Mutations in a nanobody designed against bacterial S-adenosylmethionine tRNA ribosyltransferase

The target was bacterial S-adenosylmethionine tRNA ribosyltransferase: MMSESGTEPGAAIPRSPETAETTETPDLRDRAAASIRDLLRQRNGKTICPSETARAIGGDDWRDLMPLVRDVAAGLVDQGQVIVQQKCKTVDIAAARGPIRLAPGPTLNGTTSND

The starting nanobody, numbered sequentially along its chain, was: QVQLVESGGGLVQAGDSLRLSCAASGRTDSIFTMAWFRQAPGKEREFVAAIRLYSGRTYYADSVRGRFTISKDNAKNTVNLRMNSLKSEDTAIYYCAAVFNLVRSGRYLASNVDYWGQGTQVTVSS

Modelled complex:
Amino acid sequence: MMSESGTEPGAAIPRSPETAETTETPDLRDRAAASIRDLLRQRNGKTICPSETARAIGGDDWRDLMPLVRDVAAGLVDQGQVIVQQKCKTVDIAAARGPIRLAPGPTLNGTTSND
Amino acid sequence: QVQLVESGGGLVQAGDSLRLSCAASGRTDSIFTMAWFRQAPGKEREFVAAIRLYSGRTYYADSVRGRFTISKDNAKNTVNLRMNSLKSEDTAIYYCAAVFNLVRSGRYLASNVDYWGQGTQVTVSS
């Protein structure tokens, strides 16, 4: 007897086939991360403001997205893809107060081949 | 994959208060909004309340505004629905819902929902 072969305990009602197919759209966190990386790559080493990503993915709702964008940026910092700066100095995003800039990190374009 | 577990439903009298809770587990960092929907017998699921988890901004259906309050506890990945001044027309199965993407204007539809809980029955007797 096959037990539990695809059913999650306490499983939510699955989305309809049409809804499941619309899940090909990345969630907001994935969209924010992609936007940050894309903007930084387009800027050829220059920095961006987190609000540029918030506006790109959220339009008029961008202020509500700012905490999500900062949280996503923190994850990208942990992965080495992004550096956070204030006044041209690298800072710890968790400790930073006031406006920050996002800059390219060492792994933005993938893991380097050198150690 | 997200799992949502509701609790706190039951049978109450009109005018009473009740508190529902929803605990989220799994890939909870993908959830932008948590919401409550409800479904009365023979009717479609309808939006009740939502909270954007990052900003704390809340939205309510007109039928519950001023009576219901949605709140969150980010440390426990839970949201609560405090329901005051309950009426017989509030009788329904209440579903917790996780919404991954932005819904502009806060006008949530069932089609916006990425994951549903199993539901908890609320019955308001006159």

All structures and effects described here were computed, and none was confirmed by experiment.

1. The Y54V/V113P mutant was expected to be a much weaker binder than the starting design, which remained the baseline. Binder Y54, in CDR2, had hydrogen-bonded to target R29 and rested against target P67, L68 and D71, whereas V113 in CDR3 had no stable contact. The mutant could not be placed reliably. Valine lacks the reach and hydroxyl of tyrosine, although the proline may also have distorted CDR3.

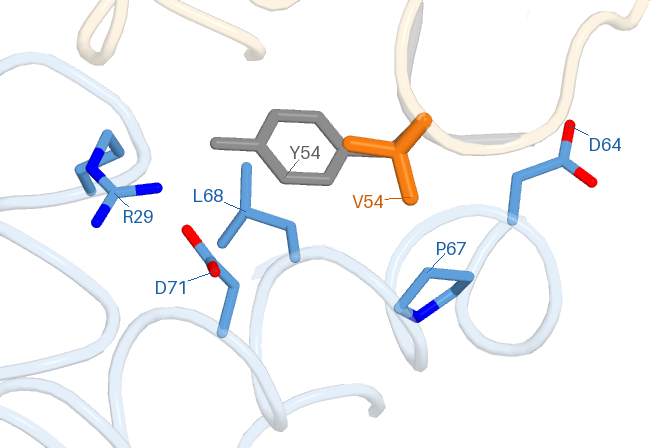
Y54V overlaid on the baseline pose, with the old side chain gray, the new one orange and target R29, D64, P67, L68 and D71 blue. Dashes in these pictures mark polar contacts in a single prediction; only those that persist from model to model count as bonds in the text.

2. F32L/F100R was predicted to be deleterious. In the baseline, F32 in CDR1 lay against target L28, L65 and L68, while F100 in CDR3 grazed target D27 and L28. The mutant's position was uncertain. Leucine may have covered the hydrophobic patch less fully than an aromatic ring, but its effect could not be separated from that of the arginine.

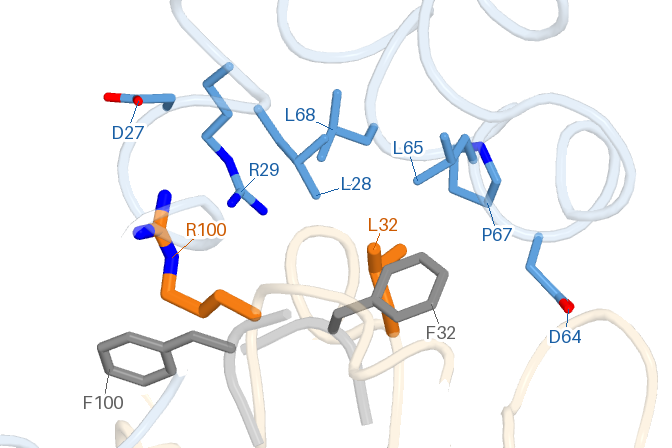
F32L/F100R with target D27, L28, L65 and L68.

3. For Y54I/L102I, the predicted effect was strongly negative. No dependable complex emerged. Isoleucine could not supply the hydrogen bond from binder Y54 to target R29, and in CDR3 it altered the branching of L102, which had met target L28, G58 and D61. Loss of the tyrosine was the larger chemical change and plausibly the more costly.

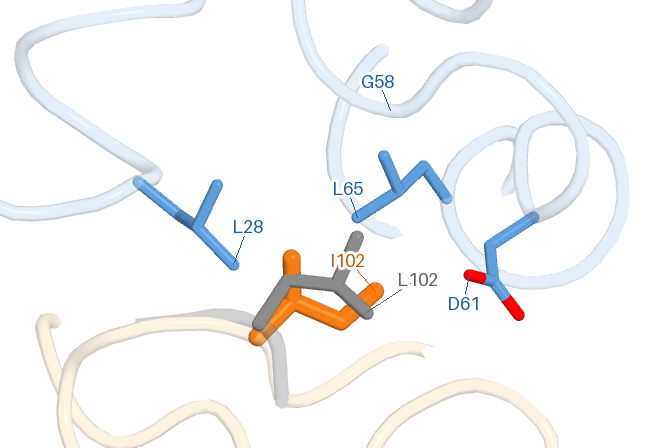
L102I overlaid on the baseline pose, with target L28, G58, D61 and L65.

4. S55V was predicted to be beneficial and entered the baseline. Serine at this CDR2 position had contacted only target D64; valine kept that contact and also reached target P67. The neighbouring binder residue Y54 gained a hydrogen bond to target D71. The added methyl groups probably suited the nonpolar proline ring and may have steadied the loop.

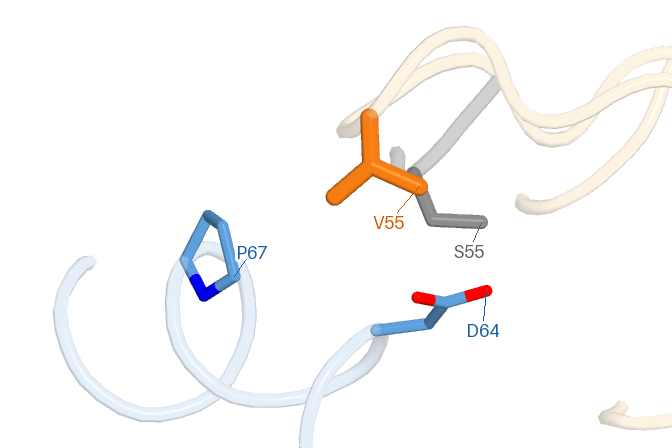
S55V with target D64 and P67.

5. The D29Q/A110E mutant was expected to be a stronger binder, and both mutations were carried forward. Binder residue 29, in CDR1, only brushed target R29 before and after, and residue 110, in CDR3, had no persistent contact in either form. The nanobody shifted, and its S30 settled against target D27. The contacts of the mutated residues did not explain the gain.

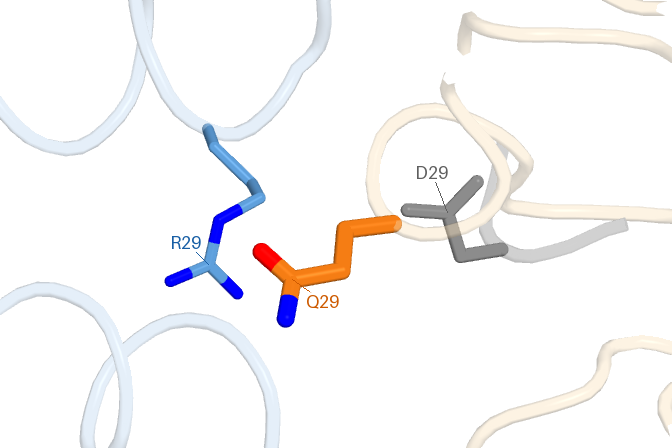
D29Q with target R29.

6. N112D was predicted to be neutral and was not retained. Although the binding orientation moved, neither asparagine nor aspartate at this CDR3 position engaged the target consistently, which may be why the added charge was tolerated.

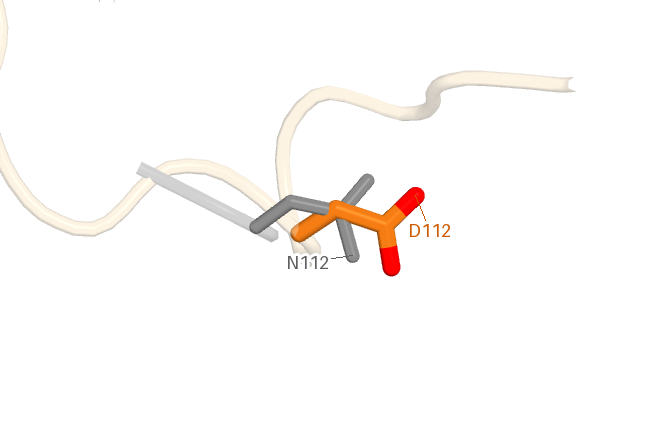
N112D, with no target residue near enough to be drawn.

7. F32Q/S111T had a large negative predicted effect. It put a polar amide where binder F32 had covered target L28, L65 and L68, and no reliable binding mode was found. S111 in CDR3 had made only glancing contact with target R15, so the loss of hydrophobic packing seemed the likelier cause.

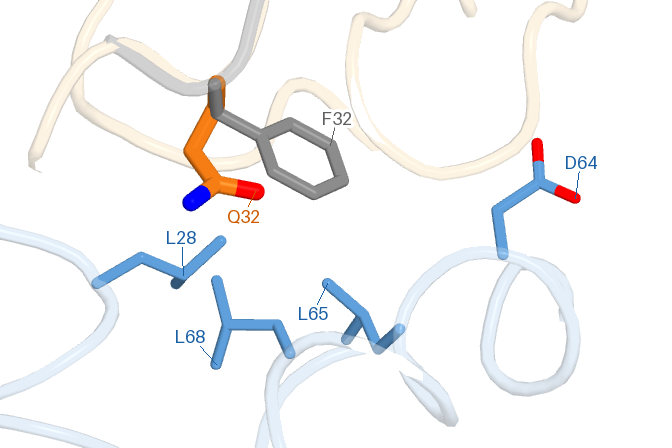
F32Q overlaid on the baseline pose, with target L28, D64, L65 and L68.

8. With F32M/N101G, the nanobody was expected to be a far weaker binder. Its placement was unresolved. Methionine preserved the hydrophobicity of binder F32 but lacked the flat, rigid ring that had faced the target leucines. N101 in CDR3 had lightly touched target P26, L28 and R31, and glycine may have loosened that loop. Either change could have contributed.

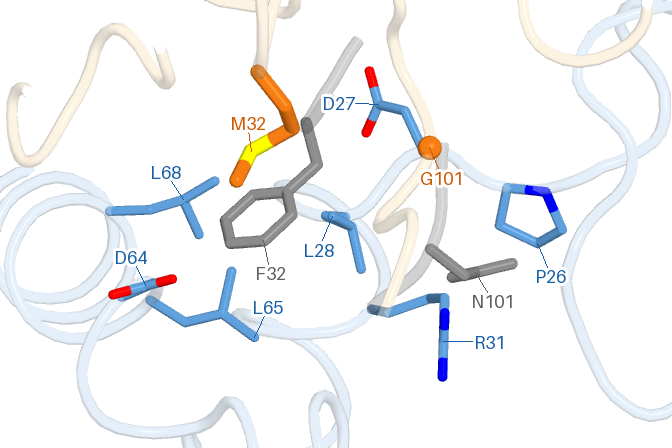
F32M/N101G with target P26, L28, R31, L65 and L68.

9. S30P/R104E was predicted to be highly deleterious. S30 in CDR1 had hydrogen-bonded to target D27, and proline has no donor for such a bond. R104 in CDR3 had skirted target residues I57 to D61, where a glutamate might be repelled by D60 and D61. Both explanations were plausible, but the mutant gave no trustworthy structure against which to check them.

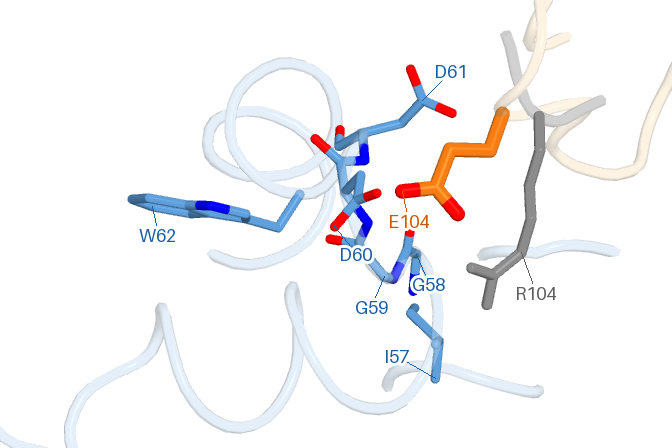
R104E overlaid on the baseline pose, with target residues I57 to W62.

10. The predicted effect of F32R/R104T was strongly negative. Arginine brought a charge to the binder position facing target L28, L65 and L68, while threonine removed a positive charge near target D60 and D61. The complex could not be modelled with confidence. Leucine, glutamine, methionine and arginine at position 32 had all accompanied losses, suggesting a need for the aromatic ring, though none was tested alone.

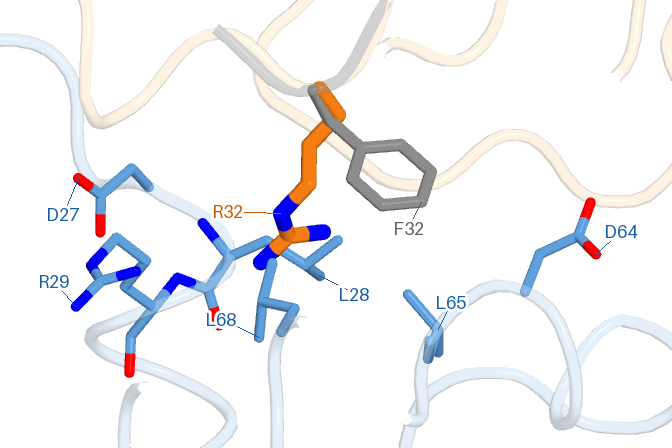
F32R overlaid on the baseline pose, with target L28, D64, L65 and L68.

11. The R52L/R57K mutant was expected to be a much weaker binder. In CDR2, R52 had formed salt bridges with target D61 and D64; in the shifted complex, leucine merely leaned on D64. Lysine at binder position 57 preserved the arginine's contact and salt bridge with target D64. The loss therefore probably arose at position 52, where a nonpolar side chain could not pair with the acidic patch.

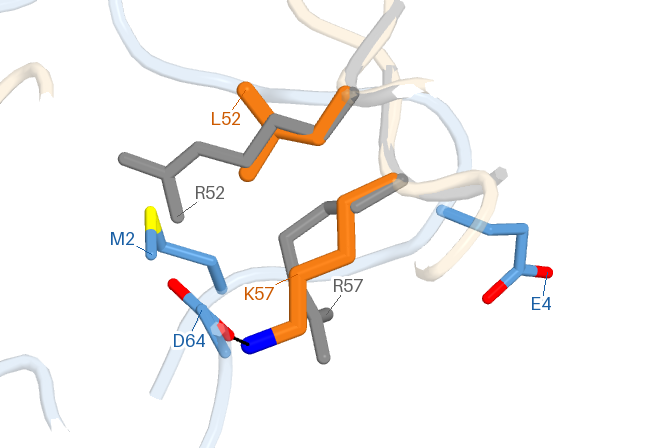
R52L/R57K with target M2, E4 and D64, the baseline binder overlaid on the mutant pose.

12. For T33S/N101M, the predicted effect was positive, and this mutant became the baseline. Where binder N101 had been at the margin of contact, methionine fitted against target P26, D27, L28 and R31 as the nanobody repositioned. Its long, flexible side chain presumably reached nonpolar surface that asparagine could not cover. Residue 33 in CDR1 had no stable contact before or after, although an indirect contribution could not be excluded.

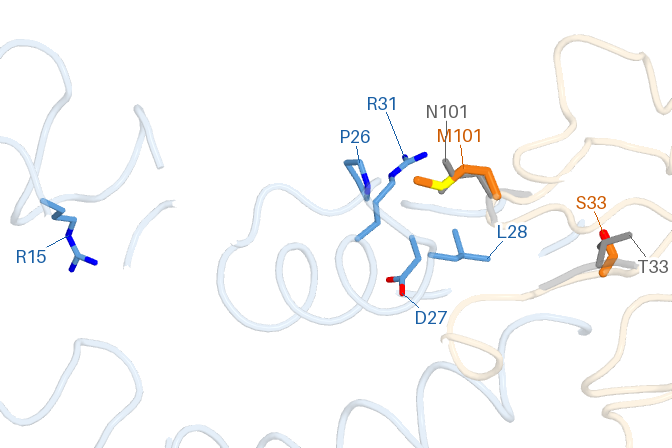
T33S/N101M with target R15, P26, D27, L28 and R31.

13. L102V was predicted to be neutral, and the baseline kept its leucine. That residue had lain against target G58 and D61, whereas valine, after a shift of the binder, met target D61 and L65. One contact appeared to compensate for the other. This tolerance also hinted that Y54I had been the more damaging part of the third mutant, albeit on an earlier baseline.

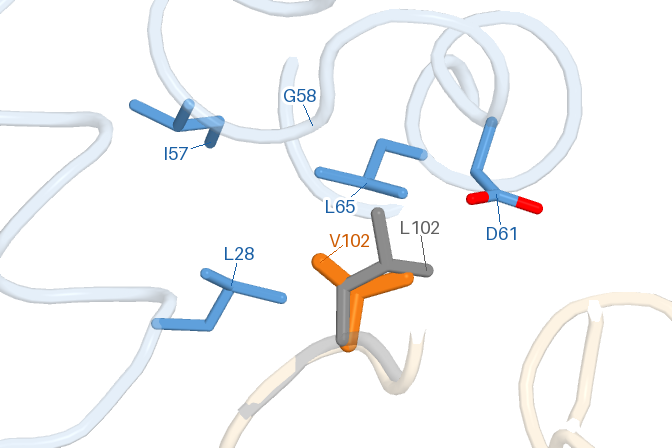
L102V with target G58, D61 and L65, the baseline binder overlaid on the mutant pose.

14. R52K/M101R was predicted to be severely deleterious. Binder K52 kept the salt bridge to target D64 but lost the one to D61, perhaps because lysine cannot span both acids as arginine's broad guanidinium group can. Binder R101 only skimmed target T25 and L28, giving up the close fit of methionine. As the complex rearranged, binder R27 lost its packing against target E24 and its hydrogen bond to the target T25 backbone, and binder R57 no longer pressed against target D64. The damage could not be assigned to either mutation alone.

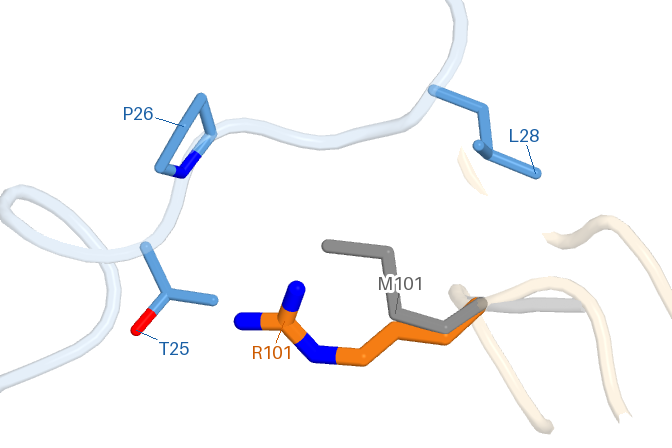
M101R with target T25, P26 and L28, the baseline binder overlaid on the mutant pose.

15. The S30I mutant was expected to be a far weaker binder. Binder S30 had sat against target D27 and hydrogen-bonded to it, and with isoleucine no well-defined complex was obtained. A bulky nonpolar group would lose that bond and might crowd the carboxylate. This single mutation, consistent with the mutant containing S30P, suggested that the site favored a small hydrogen-bond donor.

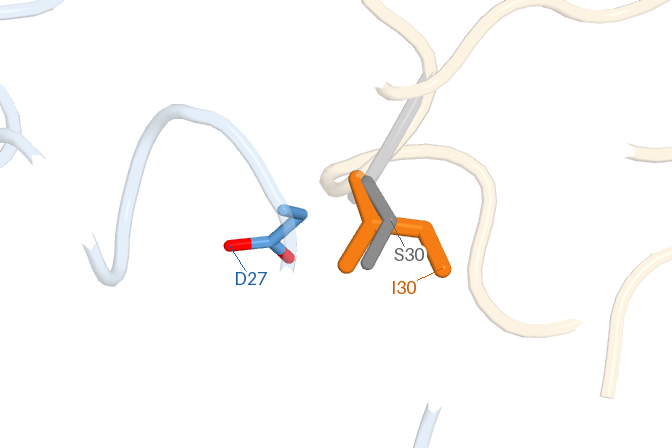
S30I overlaid on the baseline pose, with target D27.

The best design overall carried D29Q/T33S/S55V/N101M/A110E. Its interface was modelled with confidence, and it was expected to be a much stronger binder than the starting nanobody.

Its sequence was: QVQLVESGGGLVQAGDSLRLSCAASGRTQSIFSMAWFRQAPGKEREFVAAIRLYVGRTYYADSVRGRFTISKDNAKNTVNLRMNSLKSEDTAIYYCAAVFMLVRSGRYLESNVDYWGQGTQVTVSS

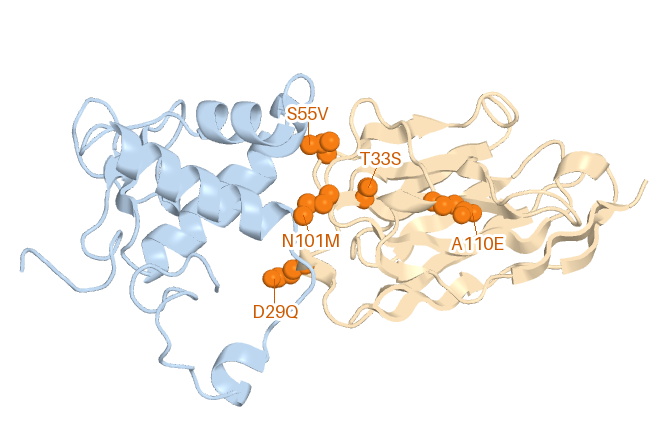
The whole final complex, with the target pale blue, the binder pale orange and the side chains that differ from the start shown as orange spheres.

Taken together, the predictions favored a binder that covered the target's hydrophobic patch and paired with the acidic residues on either side. On the patch, this meant an aromatic F32 against target L28, L65 and L68, a tyrosine at position 54 lying on target P67 and L68 and hydrogen-bonding to target R29, and a small nonpolar V55 beside target P67. On one flank, binder R52 bridged target D61 and D64, supported by a positive charge at position 57. On the other, binder R27 paired with target E24 and D27, and the small, polar S30 hydrogen-bonded to target D27. In CDR3, the favored design placed F100 against target T25 and D27 and a long nonpolar M101 against target P26, D27, L28 and R31, while either leucine or valine served at position 102.

The predictions disfavored replacing the aromatic rings at binder positions 32 and 54, exchanging R52 even for lysine, placing glycine or arginine at 101, removing the positive charge at 104, and introducing proline or isoleucine at 30. Of these, only S30I was tested alone, so the other cautions rested on paired mutations.